Minibinder variants against a Helicobacter methyltransferase

The target is a Helicobacter methyltransferase of anthrose biosynthesis.

Target sequence: MQKIKNLDIIDVGGFVGDSALIFQHFTDKNIYSFEATNRSYNLMLESIRLNHAQRIVPIKKALGSEHTTMTINIYGSASSLINDVGNDKEEVEIITLDSYVNEHQLKIGLIKVDIEGFEMEFLKGAKETICQQKPAMILSIYHQASDFFDIKPLLESWNLNYTFRVYKPIDDNISLETTLMCEVL

Starting binder sequence: MSEEYVKAAGKDFKKVLKKNKSNFTDEQYNELMESAEAAEKGNATEMVLLVYLIIWWYWGYNPYV

Backbone model:
Amino acid sequence: MQKIKNLDIIDVGGFVGDSALIFQHFTDKNIYSFEATNRSYNLMLESIRLNHAQRIVPIKKALGSEHTTMTINIYGSASSLINDVGNDKEEVEIITLDSYVNEHQLKIGLIKVDIEGFEMEFLKGAKETICQQKPAMILSIYHQASDFFDIKPLLESWNLNYTFRVYKPIDDNISLETTLMCEVL
Amino acid sequence: MSEEYVKAAGKDFKKVLKKNKSNFTDEQYNELMESAEAAEKGNATEMVLLVYLIIWWYWGYNPYV
Repeated sequence: MQKIKNLDIIDVGGFVGDSALIFQHFTDKNIYSFEATNRSYNLMLESIRLNHAQRIVPIKKALGSEHTTMTINIYGSASSLINDVGNDKEEVEIITLDSYVNEHQLKIGLIKVDIEGFEMEFLKGAKETICQQKPAMILSIYHQASDFFDIKPLLESWNLNYTFRVYKPIDDNISLETTLMCEVL
Repeated sequence: MSEEYVKAAGKDFKKVLKKNKSNFTDEQYNELMESAEAAEKGNATEMVLLVYLIIWWYWGYNPYV
């Protein structure tokens, strides 16, 4: 039985901090919430302030497979490192989870990933952490058609004995939303 | 989902299914491609069915259990 209570949580694609506020109930440790865009990051800071959420650590960076800078397009309430549409642009800093975990000596119990099509790149940059620490994971697998097929063999190639469960919610609108829940039992 | 999103997703799924044909029986593959072709024409219900069938046949999760 994995105890998340005494381990940190990584929130990849933190948006306005909504998931991180929920995750506070899962651990006594910190929630490291990565959100790369100015607007969402600033709304996250406001959410933290209004909720007095001192255990949420906001980080204005994206998590991918390498350390670099990337220009993204901003439109509406959604942002994507892959989608090149819209009329405003931002530069975002990309780092790997492995480098962040190593630098800060983090012990991770749960990783949530919802980053609008950058999920495979995140996984490649998190391989050492996932292999060594085997955190529980909640991964969006629907932002790219290829994610439905490529995430499974990638994770299986690491031979970590993860159990997978697929969740597809029913809501008021027809949607492709599909979440992969991963854990070592 | 907008009709434009469904059409684009259907097109993308057709490409991905062809690369993954060996993961399915011929009958399964034909069913998936039929749904992807309908999605490429804007059929949102077929797009969702396609995703459920992939979850069932590729991931091994039976949505009816």

All structures and effects described here come from computation, not measurement.

The first variant puts arginine in place of Ile54, a residue on binder helix 3 that rests against the target's Phe148 and Phe149. The predicted effect is strongly negative, and the starting design remains the parent sequence. The model finds no reliable bound arrangement, probably because a long, charged side chain is hard to bury against aromatic rings.

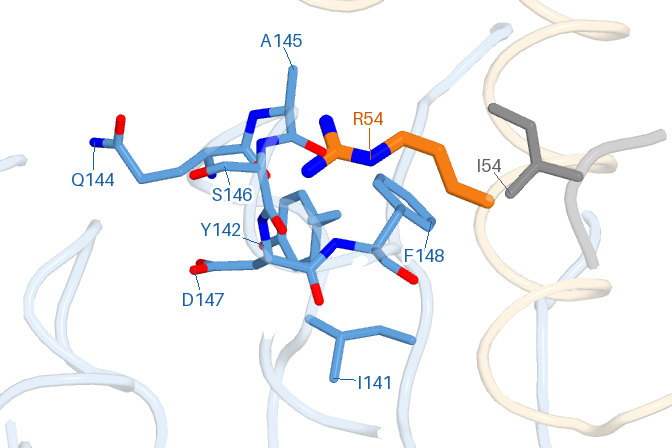
Arginine (orange) in place of binder Ile54 (gray), overlaid on the parent's pose, with target residues including Ile141, Ala145 and Phe148 in blue. Only one of the repeated predictions is pictured each time, with dashes for its possible hydrogen bonds; the text goes by what most predictions agree on, which may be fewer bonds.

Leucine goes in place of the binder's neighboring Ile55, which contacts target Val166, Lys168 and Thr178. Predicted binding is about the same, and isoleucine stays. Leucine keeps those partners and reaches target Phe148, while binder Ile54 loses touch with that ring, so the changes may offset each other.

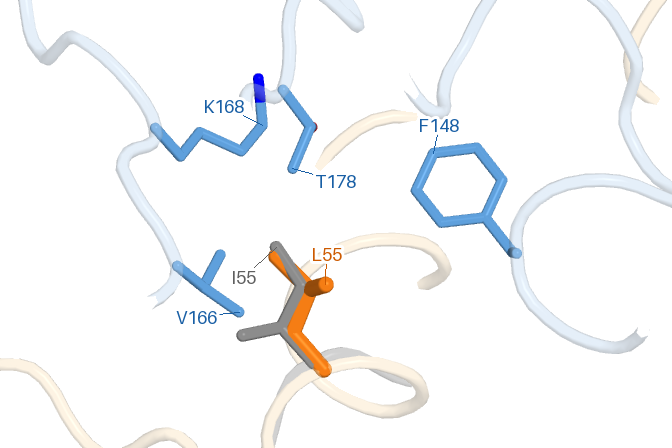
Leucine in place of binder Ile55, with target Phe148, Val166, Lys168 and Thr178.

On binder helix 1, arginine in place of Asp12 alters a residue that only grazes target Ala145. This variant is far less likely to bind, by the model, and is dropped. It cannot be placed on the target with confidence, so contacts offer no explanation, though the added bulk or reversed charge could be responsible.

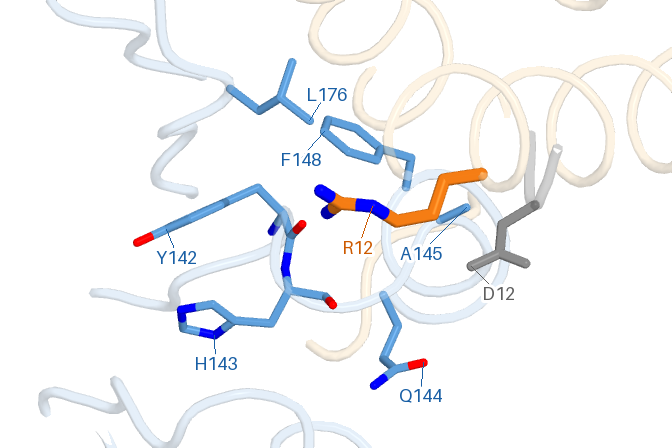
Arginine in place of binder Asp12, overlaid on the parent's pose, near target His143, Gln144 and Ala145.

In the binder's C-terminal loop, glutamate goes in place of Tyr61, which makes only marginal contact with target Val166. The mutation is expected to enhance affinity and joins the parent sequence. Glutamate settles against Val166, suggesting that a slimmer, flexible side chain fits beside this target strand more easily than a ring.

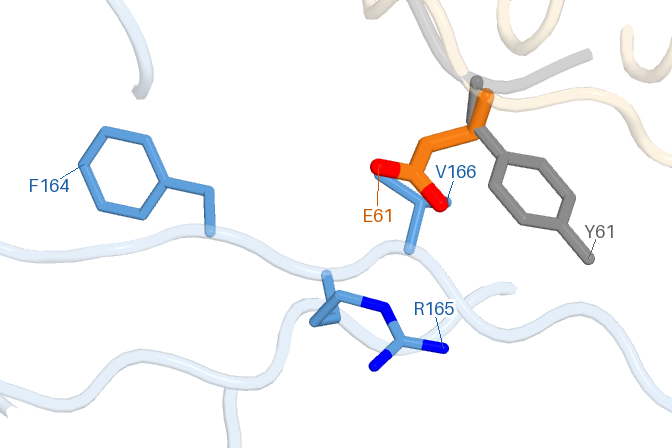
Glutamate in place of binder Tyr61, with target Phe164, Arg165 and Val166.

The next variant combines tyrosine in place of Asn20 on binder helix 1 with aspartate in place of Tyr58 on helix 3. Both original residues lie against target Phe149, and Tyr58 also hydrogen-bonds to its backbone and touches target Lys152. The pair is predicted to be very harmful and is not kept. No dependable complex emerges. Crowding at position 20 or a charge replacing the ring at 58 could be the cause, but their effects cannot be separated.

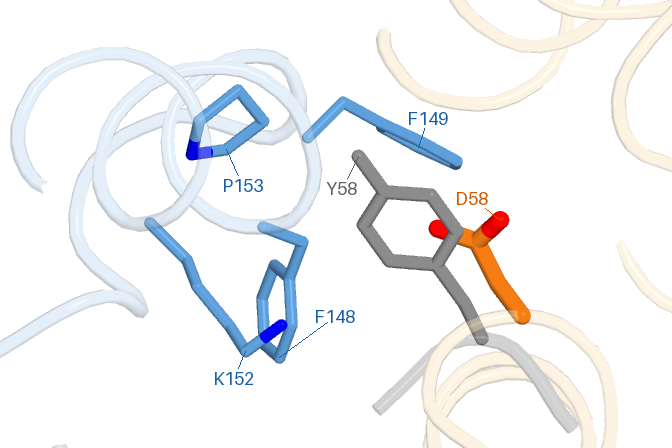
Aspartate in place of binder Tyr58, with target Phe148, Phe149, Lys152 and Pro153.

Binder helix 3 then takes leucine in place of Met47 and phenylalanine in place of Trp59. Met47 touches target Leu176, while Trp59 sits among target Ile141, Lys152, Phe164, Val166 and Leu180 and hydrogen-bonds to the backbone of Phe148. The variant is predicted to bind far better, and both mutations are carried forward.

Leu47 still meets target Leu176. Phe59 gives up the hydrogen bond, Phe164 and Leu180, but keeps the other target partners and packs against Phe148. Elsewhere, binder Asp12 closes onto target Ala145, and binder Tyr58 leaves target Lys152. The smaller ring may let the binder seat more comfortably, although neither mutation can be credited alone.

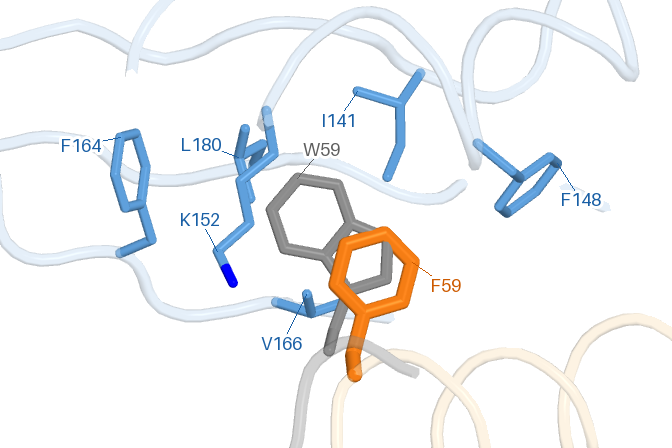
Phenylalanine in place of binder Trp59, with target Ile141, Phe148, Lys152, Phe164, Val166 and Leu180.

Asparagine in place of Leu53 changes a position on binder helix 3 that has no persistent contact with the target. The predicted effect is positive, and this becomes the parent sequence. Asparagine makes no lasting contact either, so the interface does not explain the gain.

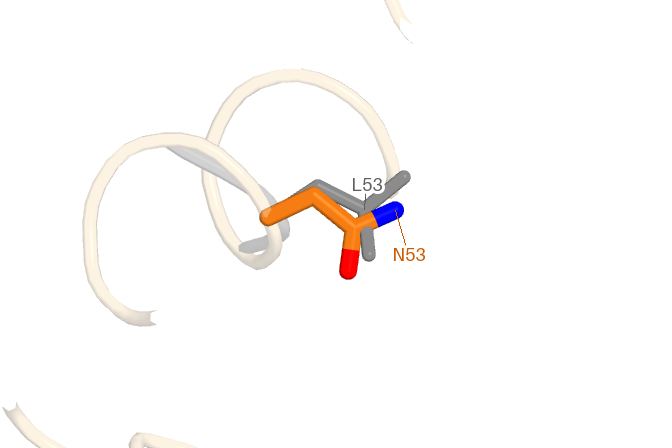
Asparagine in place of binder Leu53, with no target residue near enough to show.

Isoleucine goes in place of Phe13, whose ring extends from binder helix 1 to target Ala145 and Phe148. This is expected to reduce affinity sharply, so phenylalanine stays. Isoleucine only brushes Ala145, and is probably too short to fill the space against the target helix.

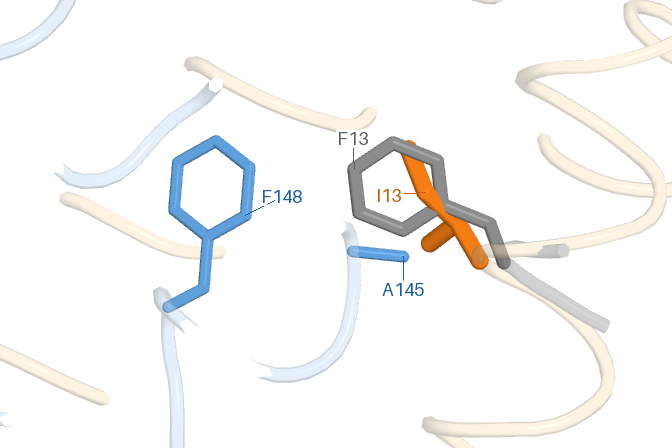
Isoleucine in place of binder Phe13, with target Ala145 and Phe148.

Also on binder helix 1, threonine in place of Val16 is paired with isoleucine in place of Leu17. Val16 contacts target Ala145, Ser146 and Phe149, while Leu17 scarcely reaches Phe149. The predicted effect is neutral, and neither is adopted. Threonine keeps valine's contacts, plausibly because their shapes are alike, and Ile17 has no stable contact where there was little to lose.

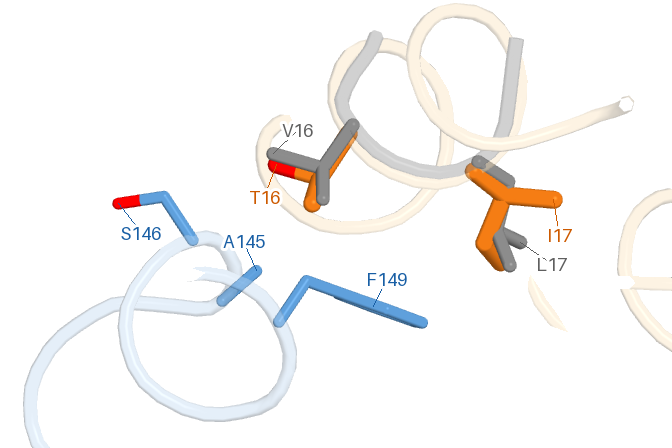
Threonine and isoleucine in place of binder Val16 and Leu17, with target Ala145, Ser146 and Phe149.

Another variant has arginine in place of both Tyr5 on binder helix 1 and Tyr52 on helix 3, which lean on target Leu176 and Lys168, respectively. The pair is predicted to be harmless but no help, leaving the parent sequence as it is. Arg5 has no steady partner, binder Met1 loses target Ile174, and Arg52 lies against Lys168 despite their like charges. These contacts may contribute little.

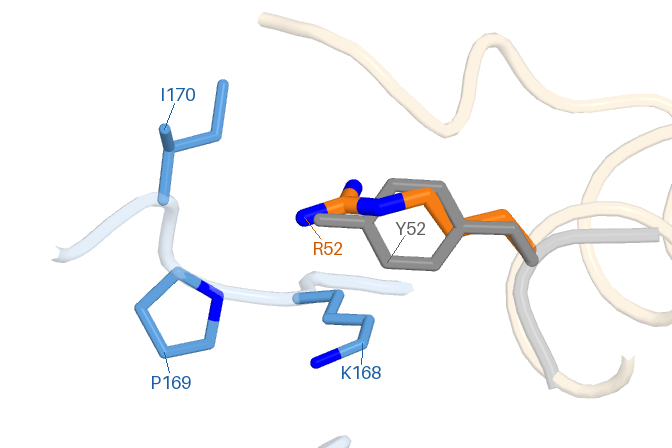
Arginine in place of binder Tyr52, with target Lys168, Pro169 and Ile170.

Aspartate in place of binder Tyr52 swaps the ring beside target Lys168 for a negative charge. Expected affinity is essentially unchanged, and tyrosine is retained. Aspartate forms a salt bridge with Lys168, while binder Val51 loses contact with that lysine. The bridge may only repay the lost packing and the cost of shedding water.

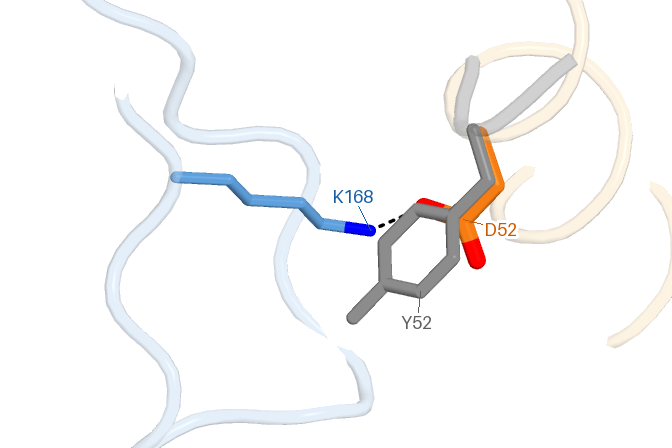
Aspartate in place of binder Tyr52, with target Lys168.

Glutamine goes in place of Glu61, the binder loop residue that by now lies along target Arg165 and Val166 and hydrogen-bonds to the Val166 backbone. By the model, the variant is about as likely to bind, and glutamate stays. Glutamine makes the same contacts, though binder Ile55 loses target Thr178. The negative charge therefore seems dispensable.

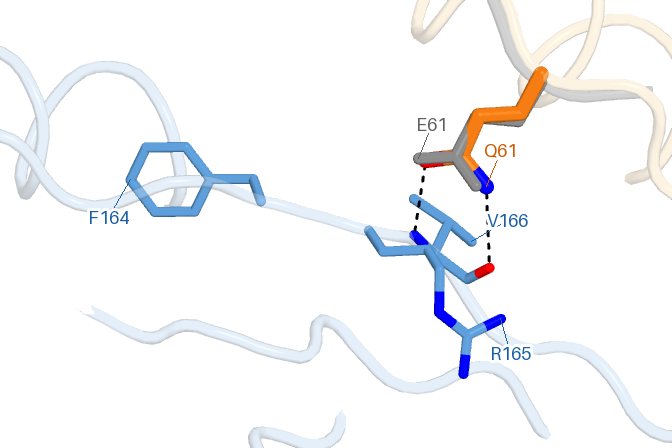
Glutamine in place of binder Glu61, with target Phe164, Arg165 and Val166.

Tyrosine in place of Val16 enlarges the binder side chain facing target Ala145, Ser146 and Phe149. The variant is predicted to bind far worse and is set aside. Tyrosine keeps those partners and adds a hydrogen bond to target Asp150, and binder Phe13 gains target Phe149. However, binder Asn20, Ile55 and Phe59 lose target Phe149, Thr178 and Phe148, respectively. Since threonine is tolerated here, the likely problem is bulk that shifts the binder.

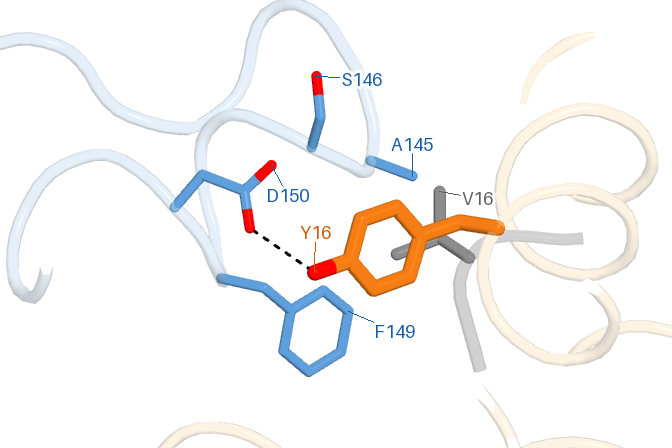
Tyrosine in place of binder Val16, with target Ala145, Ser146, Phe149 and Asp150.

On binder helix 3, threonine in place of Tyr58 comes with histidine in place of Phe59. Tyr58 touches target Phe149, and Phe59 touches target Ile141, Phe148, Lys152 and Val166. The predicted effect is strongly negative, so both are discarded. Thr58 still reaches Phe149. His59 keeps Lys152 and Val166 and hydrogen-bonds to the Phe148 backbone, but no longer packs against Ile141 or Phe148. Reduced hydrophobic burial at either position may be the reason.

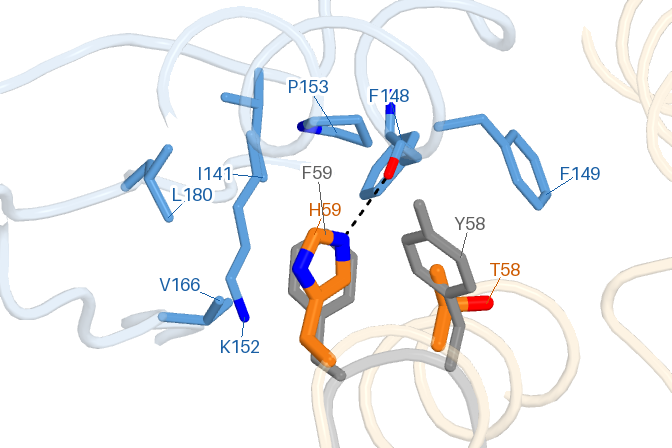
Threonine and histidine in place of binder Tyr58 and Phe59, with target residues including Ile141, Phe148, Phe149 and Lys152.

Isoleucine in place of binder Phe59 changes only the residue that sits among target Ile141, Phe148, Lys152 and Val166. The mutation is predicted to be harmful and is not kept. Isoleucine reaches just Lys152, and binder Glu61 loses its hydrogen bond to target Val166. This pocket apparently needs the reach of a ring as well as hydrophobicity.

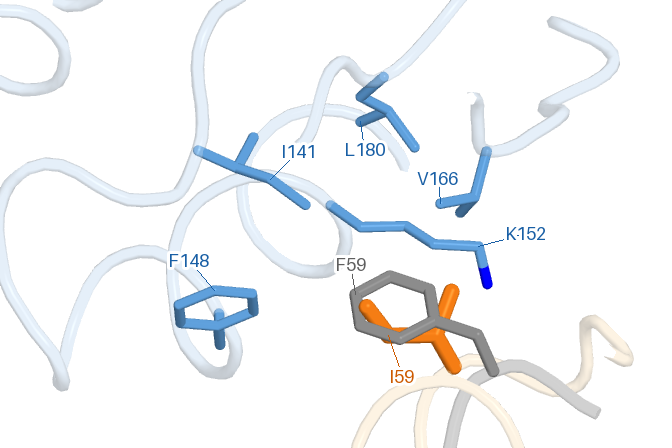
Isoleucine in place of binder Phe59, with target Ile141, Phe148, Lys152, Val166 and Leu180.

The best design overall carries Leu47, Asn53, Phe59 and Glu61. It is predicted to bind far better than the starting design, and its interface is modelled with confidence.

Final binder sequence: MSEEYVKAAGKDFKKVLKKNKSNFTDEQYNELMESAEAAEKGNATELVLLVYNIIWWYFGENPYV

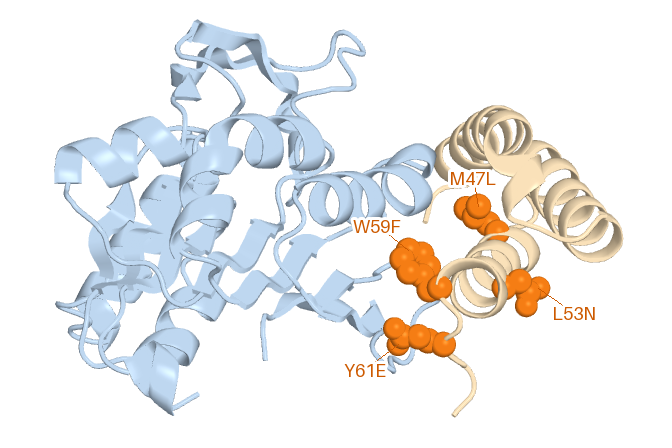
The final complex, with the target pale blue, the binder pale orange and side chains that differ from the start as orange spheres.

The predictions favor a binder that covers the target's Phe148, Phe149 and nearby Val166 with closely fitting, mostly hydrophobic side chains. On binder helix 1, that means an aromatic ring at 13 and a small branched residue, valine or threonine, at 16. On helix 3, it means isoleucine at 54, isoleucine or leucine at 55, and phenylalanine at 59, here accompanied by leucine at 47. Tyrosine at 58 is probably worth keeping, though it is only changed alongside other residues. Glutamate or glutamine suits binder position 61 beside the target strand, and asparagine is preferred to leucine at 53, away from the interface. Binder positions 5, 17 and 52 appear tolerant.

The predictions disfavor arginine at binder positions 12 and 54, a bulky residue at 16, and loss of the ring at 13 or 59. They also give no advantage to a new hydrogen bond or salt bridge that comes at the expense of packing.